# Nanobody mutations against F420H2 dehydrogenase subunit FpoO

The starting design was a 122-residue nanobody set against F420H2 dehydrogenase subunit FpoO from an unclassified Candidatus Methanoperedenaceae organism. Every structure and outcome here was computed, and none was tested by experiment.

Target sequence, possibly a single domain: MADCDLCGVGRPTLCPVKVHDPRVKTQYPAGTWRNLSEECLNSCYEANVSKIPSDAKKCDLCGTRDEAMYKVDVSVPTFGEPYSRAETRAICESCLAACEESYNRRQAEKEEGHHH

Starting nanobody: QVQLVESGGGLVQAGGSLRLSCAASGRTVYIYTMGWFRQAPGKERDIVAAIDWYSGTTYYADSVKGRFTISRDNAKNTVYLQMNSLKPEDTAVYYCNADYVYAGGSGYGESWGQGTQVTVSS

Structure prediction before any mutation:
């Protein structure tokens, strides 16, 4: 079981997303991996459609400061009732596009599984 | 899980050429990136070249731009590194690398080859 890189929820299955972290661009020019819960991946997909701007200065997935940021709502676990709370993350346009690619691959896999 | 098999290394005179190959085999994966790293004695392993498997976008270290070309054969899950105008500074062990997503959506993986020696004499 591993934790989602956006909300911290532990899941046995995580959806990988490849992002371009400017701090390691020279070492990893093809990108580095982040792991998202299916819930957070869905939230990023929806945020890429709605494109609600964020005032935040840094992307919560890749760490870039050089792109427009968009709000993504996630559910974060808490100690005690109600056991979760909504929080807002800031995700850059490039990382939202990477989330869309991962989302589309995941949906295509589900469609193939249903037809076999 | 995914095995990488390299070939094509050897001894060559400065100004010469070599072509490295690396084939991926094993369990079903969606390959994202394949590429080559190199390590000279006493130095860290550094990227040489990489290719995004589906888009074909290529990345090169500045030290090899214009001299090395990475390419792929999707049908064989194989990547090639054509190394031209070789210099003694290119002497290193060259490692194939692949990253991928497991079929069924459960995380990502990375594999390394055993390495192949390239020696460039002056």

Both chains are numbered sequentially, without an antibody numbering scheme. The nanobody's CDR3 lay across the target's strands, with Val101 and Tyr108 against target Pro16 and Trp33, and Asp99 in a salt bridge with target Lys18. In CDR1, Tyr30 and Tyr32 both reached target Arg105 on a helix. Framework Ile47 and CDR2 Tyr59 rested on the target loop around Pro29.

Each candidate was compared with its parent, the best design at that point. Mutations always refer to the nanobody.

## p.Thr33Ala

This mutation brought a large predicted loss. Thr33 in CDR1 had hydrogen-bonded to target Lys18 and rested on target Ala30, whereas the alanine candidate could not be placed reliably. Removing the hydroxyl probably cost a bond that this parent depended on.

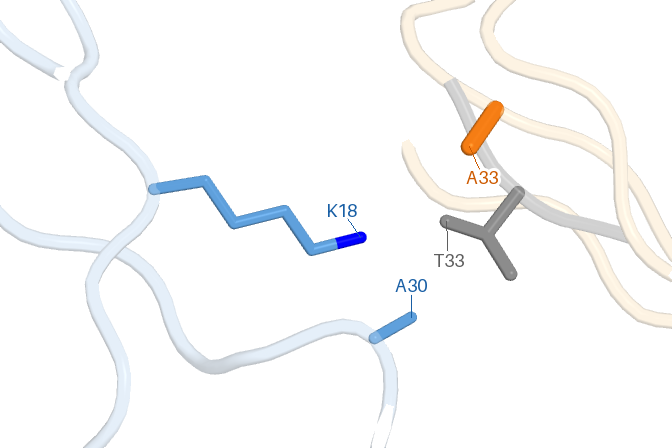
The p.Thr33Ala site beside target Lys18 and Ala30, with the old side chain gray, the new one orange and target residues blue. In every panel, a dashed line is a polar contact in that particular model; the text goes by what most predictions agree on, which may be fewer bonds.

## p.Tyr30Phe/p.Tyr59Phe/p.Tyr108Arg

Predicted affinity was far lower, and no dependable binding mode emerged. Positions 30 and 59 kept their rings, while position 108 exchanged an aromatic contact with target Pro16 and Trp33 for a flexible, charged chain. That was the biggest chemical change, but its effect was not isolated.

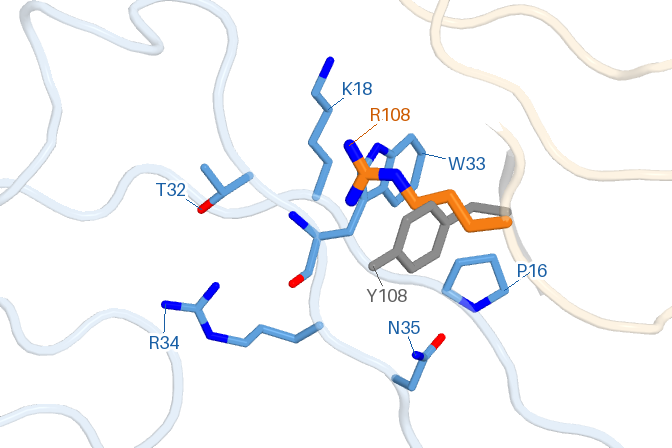
The p.Tyr108Arg mutation laid onto the parent's pose near target Pro16 and Trp33.

## p.Tyr32Met/p.Tyr59Val/p.Val101Ile/p.Tyr108Arg

The candidate underperformed badly in silico. Three contacting tyrosines went at once, including Tyr32, which had hydrogen-bonded to target Glu101 and Arg105. Methionine could not be expected to replace those bonds, but with the complex unresolved, no single cause stood out.

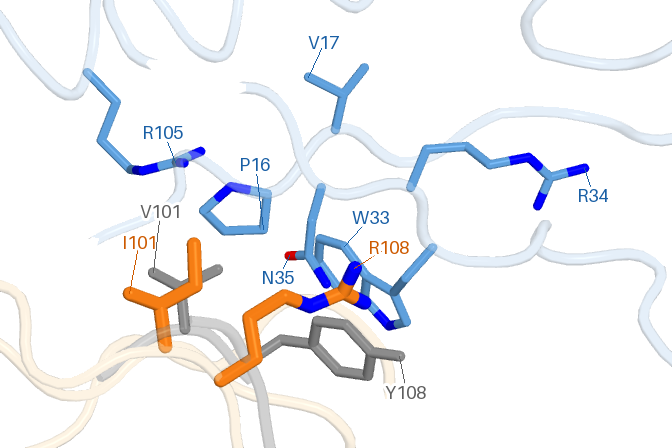
The p.Tyr108Arg and p.Val101Ile mutations superposed on the parent's pose by target Pro16, Trp33 and Arg105.

## p.Tyr30Thr/p.Asp52Asn/p.Tyr102Val

Together these were expected to hurt severely. Asp52 and Tyr102 had only grazed the target, while Tyr30 had lain against target Arg105 and Glu109. Threonine may have been too short to reach that helix, although the model was too uncertain to show it.

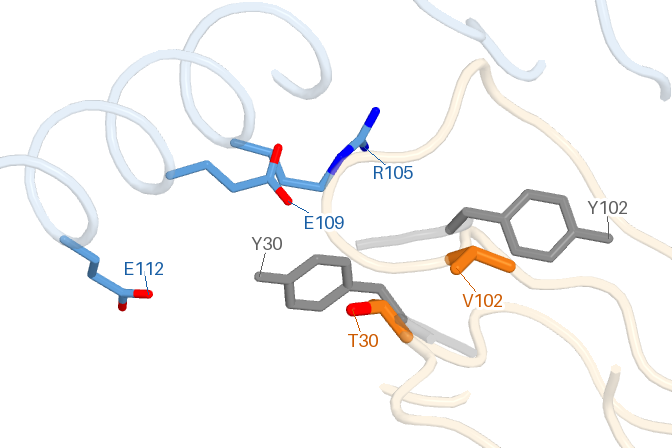
The p.Tyr30Thr and p.Tyr102Val mutations overlaid on the parent's pose near target Arg105, Glu109 and Glu112.

## p.Tyr30Glu/p.Gly104Arg/p.Ser106Arg/p.Tyr108Phe

A steep predicted loss followed, with no reliable placement. Glutamate at position 30 would have brought a negative charge near target Glu109. The two arginines may also have crowded CDR3, where the backbone of Gly104 had bonded to that same target residue.

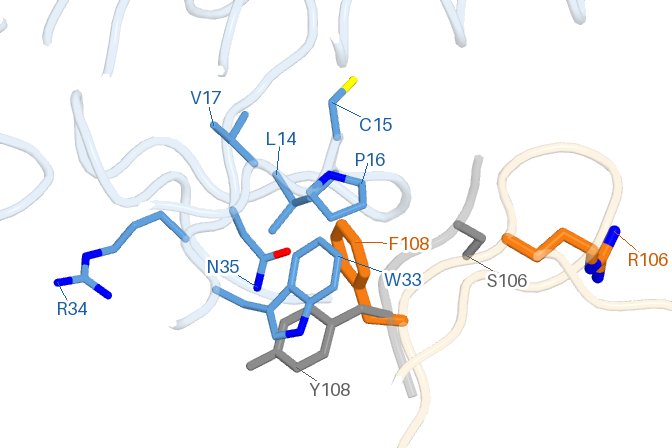
The p.Tyr108Phe and p.Ser106Arg mutations set on the parent's pose by target Leu14, Pro16 and Trp33.

## p.Tyr32Asp/p.Asp52Glu/p.Gly105Trp

This candidate strongly outperformed the start in silico and became the parent. In CDR3, Gly105 had scarcely reached the target, but tryptophan packed against target Pro16 and Arg105, plausibly filling space between strand and helix. Asp32 gave up the tyrosine's helix contacts, stayed against target Trp33 and formed a salt bridge with target Lys18. The longer Glu52 settled on target Ala30.

In the framework, Asp46 and Ile47 picked up target Gln27, while Ile47 left target Pro29. The gain belonged to the three mutations jointly.

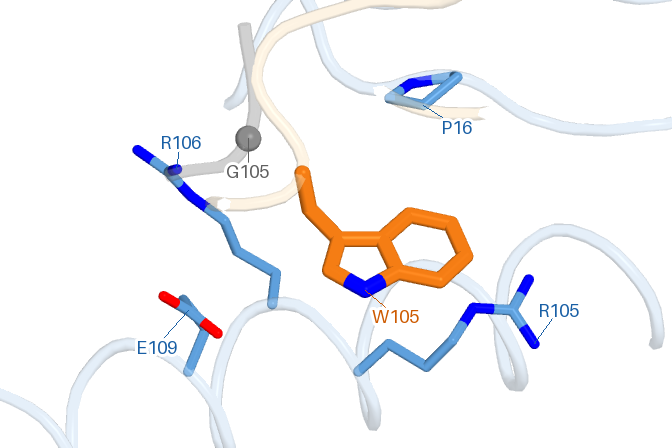
The p.Gly105Trp site among target Pro16, Arg105, Arg106 and Glu109.

## p.Asp99Tyr

The mutation gave a large predicted gain and was carried forward. Position 99 in CDR3 surrendered its salt bridge with target Lys18 and its hydrogen bond to target Trp33, and instead packed on target Tyr28 and Trp33. With Asp32 already pairing with the lysine, a ring probably suited this aromatic patch better than a second acid.

Elsewhere, the nanobody's Trp105 reached target Trp33 and its Phe37 met target Gln27, while Thr33 lost its bond to target Lys18.

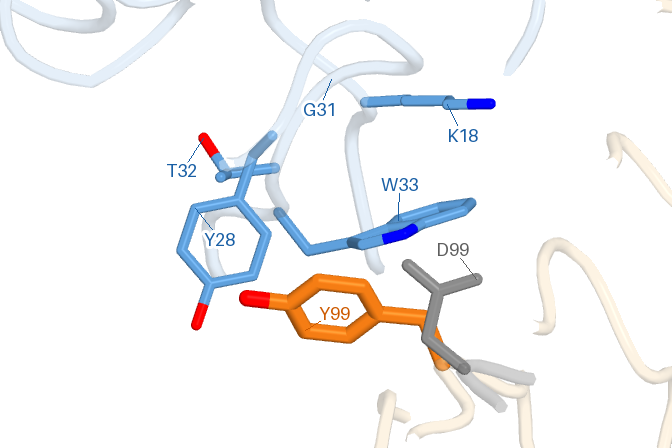
The p.Asp99Tyr site beside target Lys18, Tyr28 and Trp33.

## p.Glu52Asp/p.Val101Ile/p.Gly104Arg/p.Trp105Tyr

Predicted affinity fell sharply, and the candidate had no convincing pose. In the parent, Trp105 spanned target Pro16, Trp33 and the helix from Ser102 to Glu109. A smaller ring might have covered less of that surface, but the other three mutations also altered contacting positions.

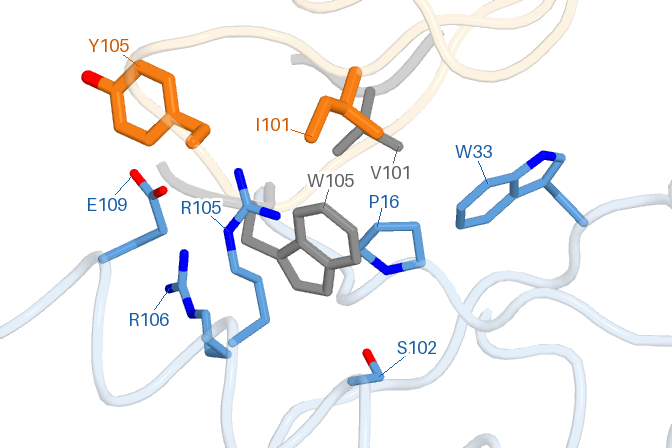
The p.Trp105Tyr and p.Val101Ile mutations laid onto the parent's pose near target Pro16, Trp33 and Ser102.

## p.Asn97Phe

Phenylalanine here was expected to hurt greatly. Asn97, at the base of CDR3, had brushed target Tyr28, and its replacement made no lasting contact. Tyr108 lost its hydrogen bond to the backbone of target Trp33, and Glu110 lost its bond to target Tyr28. The bulky ring may have displaced the loop, and a new salt bridge from Glu52 to target Lys18 did not compensate.

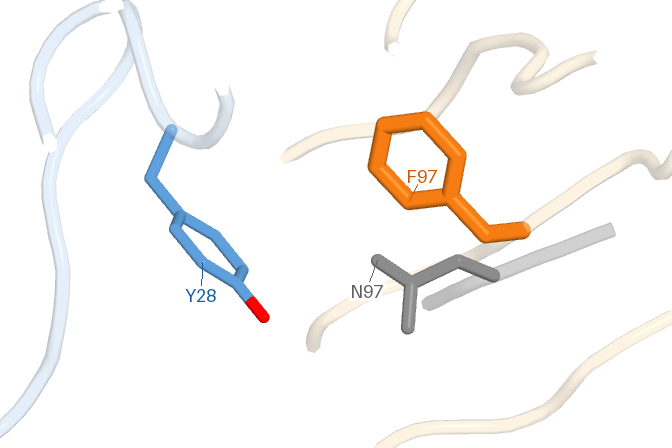
The p.Asn97Phe site near target Tyr28.

## p.Thr58Ala

Predicted affinity was essentially unchanged, so the parent stayed. Neither threonine nor alanine at this CDR2 position made steady contact with the target.

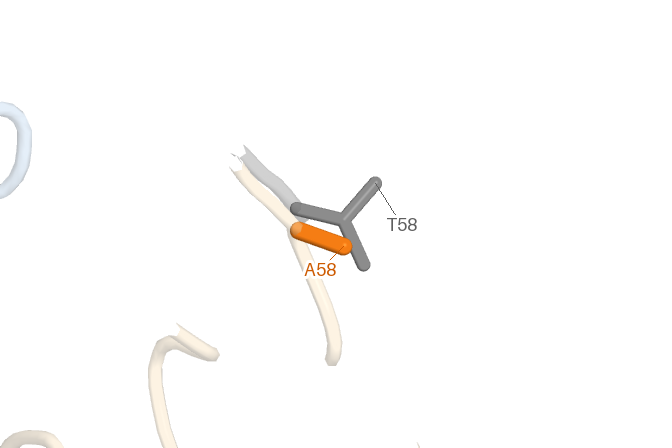
The p.Thr58Ala site, with no target residue close enough to draw.

## p.Thr58Ala/p.Tyr100Trp/p.Ser106Thr

The combination was neutral in silico and was not kept. Positions 58 and 100 stayed off the target, while Thr106 turned serine's glancing contact into packing on target Thr13. This may have been offset by lost contacts, including Phe37 with target Gln27 and Glu52 with target Ala30.

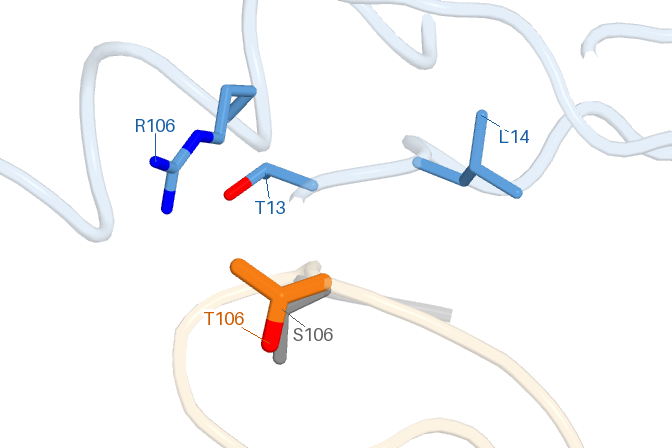
The p.Ser106Thr site beside target Thr13, Leu14 and Arg106.

## p.Tyr59Ser

This single mutation caused a large predicted loss and left the binding mode uncertain. The CDR2 tyrosine had covered target Pro29 and Ala30. Aromatic rings pack well on proline, and serine was probably too small to do the same.

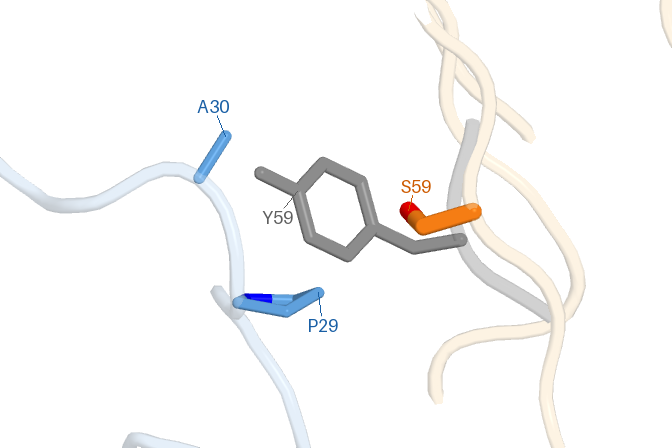
The p.Tyr59Ser site by target Pro29 and Ala30.

## p.Tyr30His/p.Gly107Ser/p.Tyr108Phe

The candidate underperformed by a wide margin in silico, without a trustworthy pose. All three original residues had made hydrogen bonds: Tyr30 to target Glu109, Gly107 backbone to backbone with target Leu14, and Tyr108 to the backbone of target Trp33. Losing the tyrosine hydroxyls or glycine's flexibility could each have contributed.

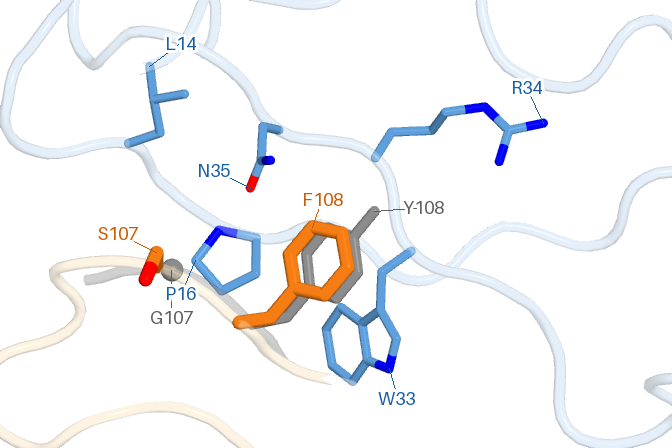
The p.Tyr108Phe and p.Gly107Ser sites near target Leu14, Pro16 and Trp33.

## p.Asp32Ser/p.Asn97Ile/p.Ser106Met

Predicted affinity was much lower, and the complex could not be modelled with confidence. Serine removed the charge that had paired with target Lys18. However, position 97 had already proved sensitive to a hydrophobic replacement, so the salt bridge was not the only suspect.

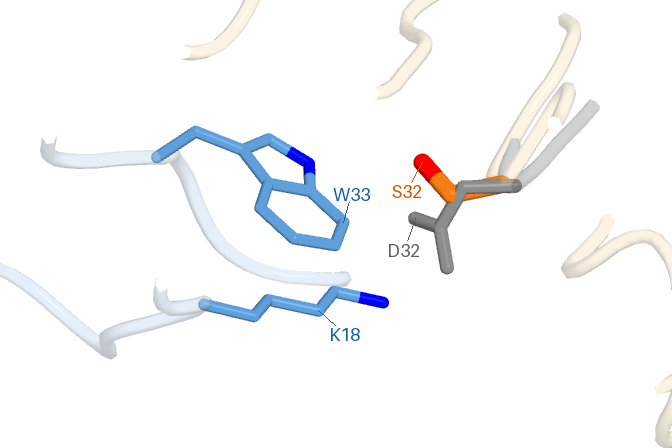
The p.Asp32Ser mutation superposed on the parent's pose beside target Lys18 and Trp33.

## p.Thr28Gly/p.Thr57Ile/p.Tyr100Trp/p.Ser106Thr

These mutations produced a predicted gain, and all four entered the new parent. Thr106 packed on target Thr13, and Glu110 added packing on target Tyr28. Positions 28, 57 and 100 had no steady target contact before or after. Because Trp100 and Thr106 had been neutral alongside Ala58, the contacts did not fully explain the gain.

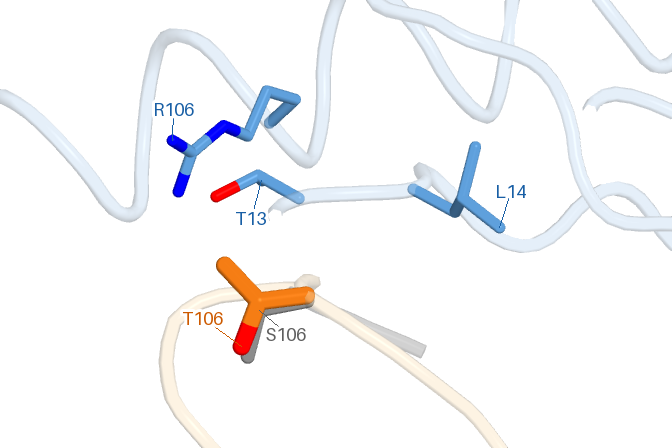
The p.Ser106Thr site with target Thr13, Leu14 and Arg106.

## p.Thr106Val

The prediction hardly moved, and threonine was retained. Valine has a similar branched shape and packed on target Thr13 just as threonine had, suggesting that the hydroxyl was dispensable.

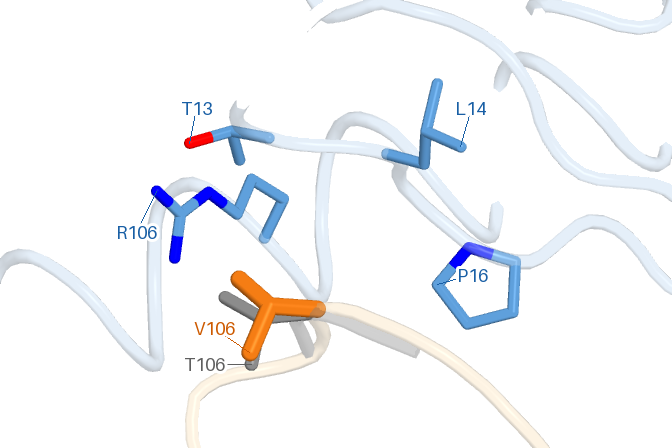
The p.Thr106Val site near target Thr13, Leu14 and Pro16.

## p.Thr33Ser

Serine was expected neither to help nor to hurt, and was not adopted. By now Thr33 only skimmed target Lys18 and Ala30, and serine skimmed the alanine alone. The contrast with p.Thr33Ala could reflect either the retained hydroxyl or this parent's reduced reliance on the position.

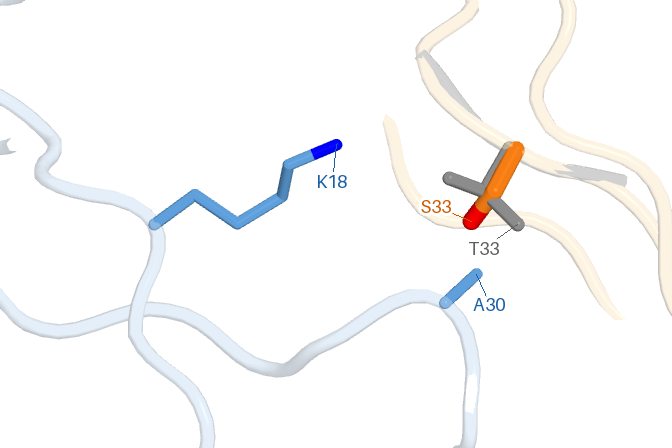
The p.Thr33Ser site next to target Lys18 and Ala30.

## p.Glu52Asn/p.Gly104Glu/p.Trp105Phe/p.Gly107Pro

The result was a heavy predicted loss with no settled pose. Phenylalanine lacks the ring NH that lets tryptophan donate a hydrogen bond. Proline lacks a backbone NH and might have broken the pairing with target Leu14, while Glu104 would have sat near target Glu109. Their effects could not be separated.

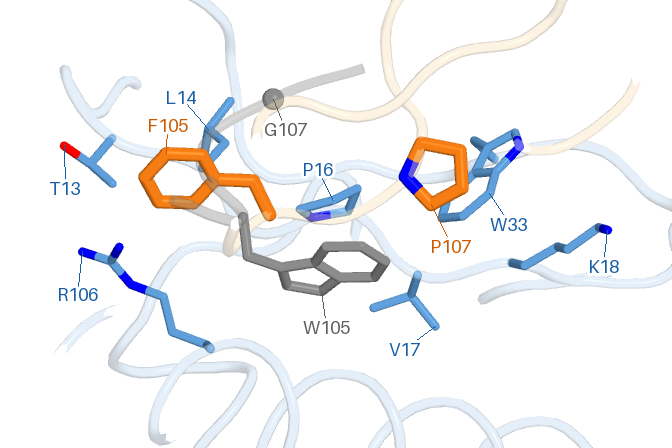
The p.Trp105Phe and p.Gly107Pro mutations overlaid on the parent's pose by target Leu14, Pro16 and Trp33.

## p.Trp105Arg

Arginine alone made predicted affinity far lower, and no credible complex formed. Tryptophan had packed across strand and helix, with hydrogen bonds to target Ser102 and the backbone of target Pro16. Its replacement probably lost that broad fit while bringing positive charge close to target Arg105 and Arg106.

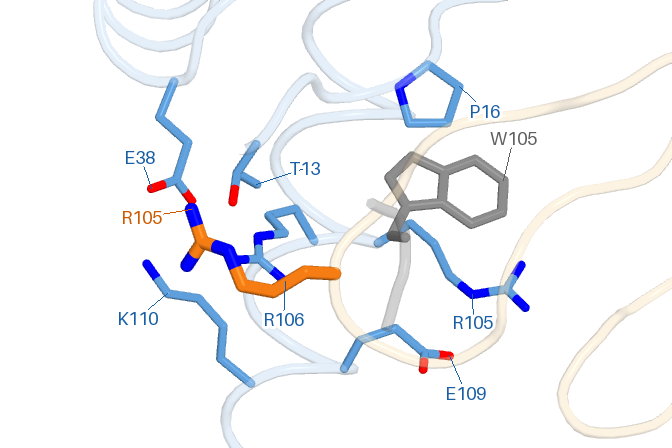
The p.Trp105Arg mutation laid onto the parent's pose near target Pro16, Arg105, Arg106 and Glu109.

## The resulting design

The best design was the p.Thr28Gly/p.Thr57Ile/p.Tyr100Trp/p.Ser106Thr candidate, which also inherited Asp32, Glu52, Tyr99 and Trp105. It far outperformed the start in silico, and its interface was predicted with confidence.

Final nanobody: QVQLVESGGGLVQAGGSLRLSCAASGRGVYIDTMGWFRQAPGKERDIVAAIEWYSGITYYADSVKGRFTISRDNAKNTVYLQMNSLKPEDTAVYYCNAYWVYAGWTGYGESWGQGTQVTVSS

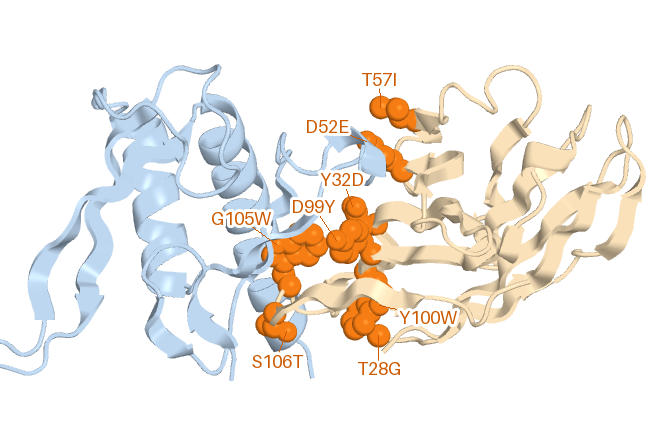
The whole final complex, with the target pale blue, the nanobody pale orange and side chains that differ from the start as orange spheres.

## What the predictions favor on FpoO

The predictions favor aromatic cover around target Pro16 and Trp33 and along the loop from target Tyr28 to Ala30. Single mutations gave the clearest support for three nanobody residues: Trp105 between strand and helix, Tyr99 against target Tyr28 and Trp33, and Tyr59 on target Pro29.

Support was less direct for an acid at position 32 facing target Lys18, for Tyr30 on the helix, and for Val101 and Tyr108 on the strands. The same applied to Gly104 and Gly107, which bonded through their backbones. These positions were only changed in groups. Position 106 accepted either threonine or valine against target Thr13, and position 58 tolerated alanine.

The predictions argue against arginine at 105, phenylalanine at 97 and serine at 59, and against alanine at 33 while the threonine there bonds to target Lys18. Replacing Tyr30, Tyr108 or either contacting glycine is also risky, since every candidate that did so showed a large predicted loss.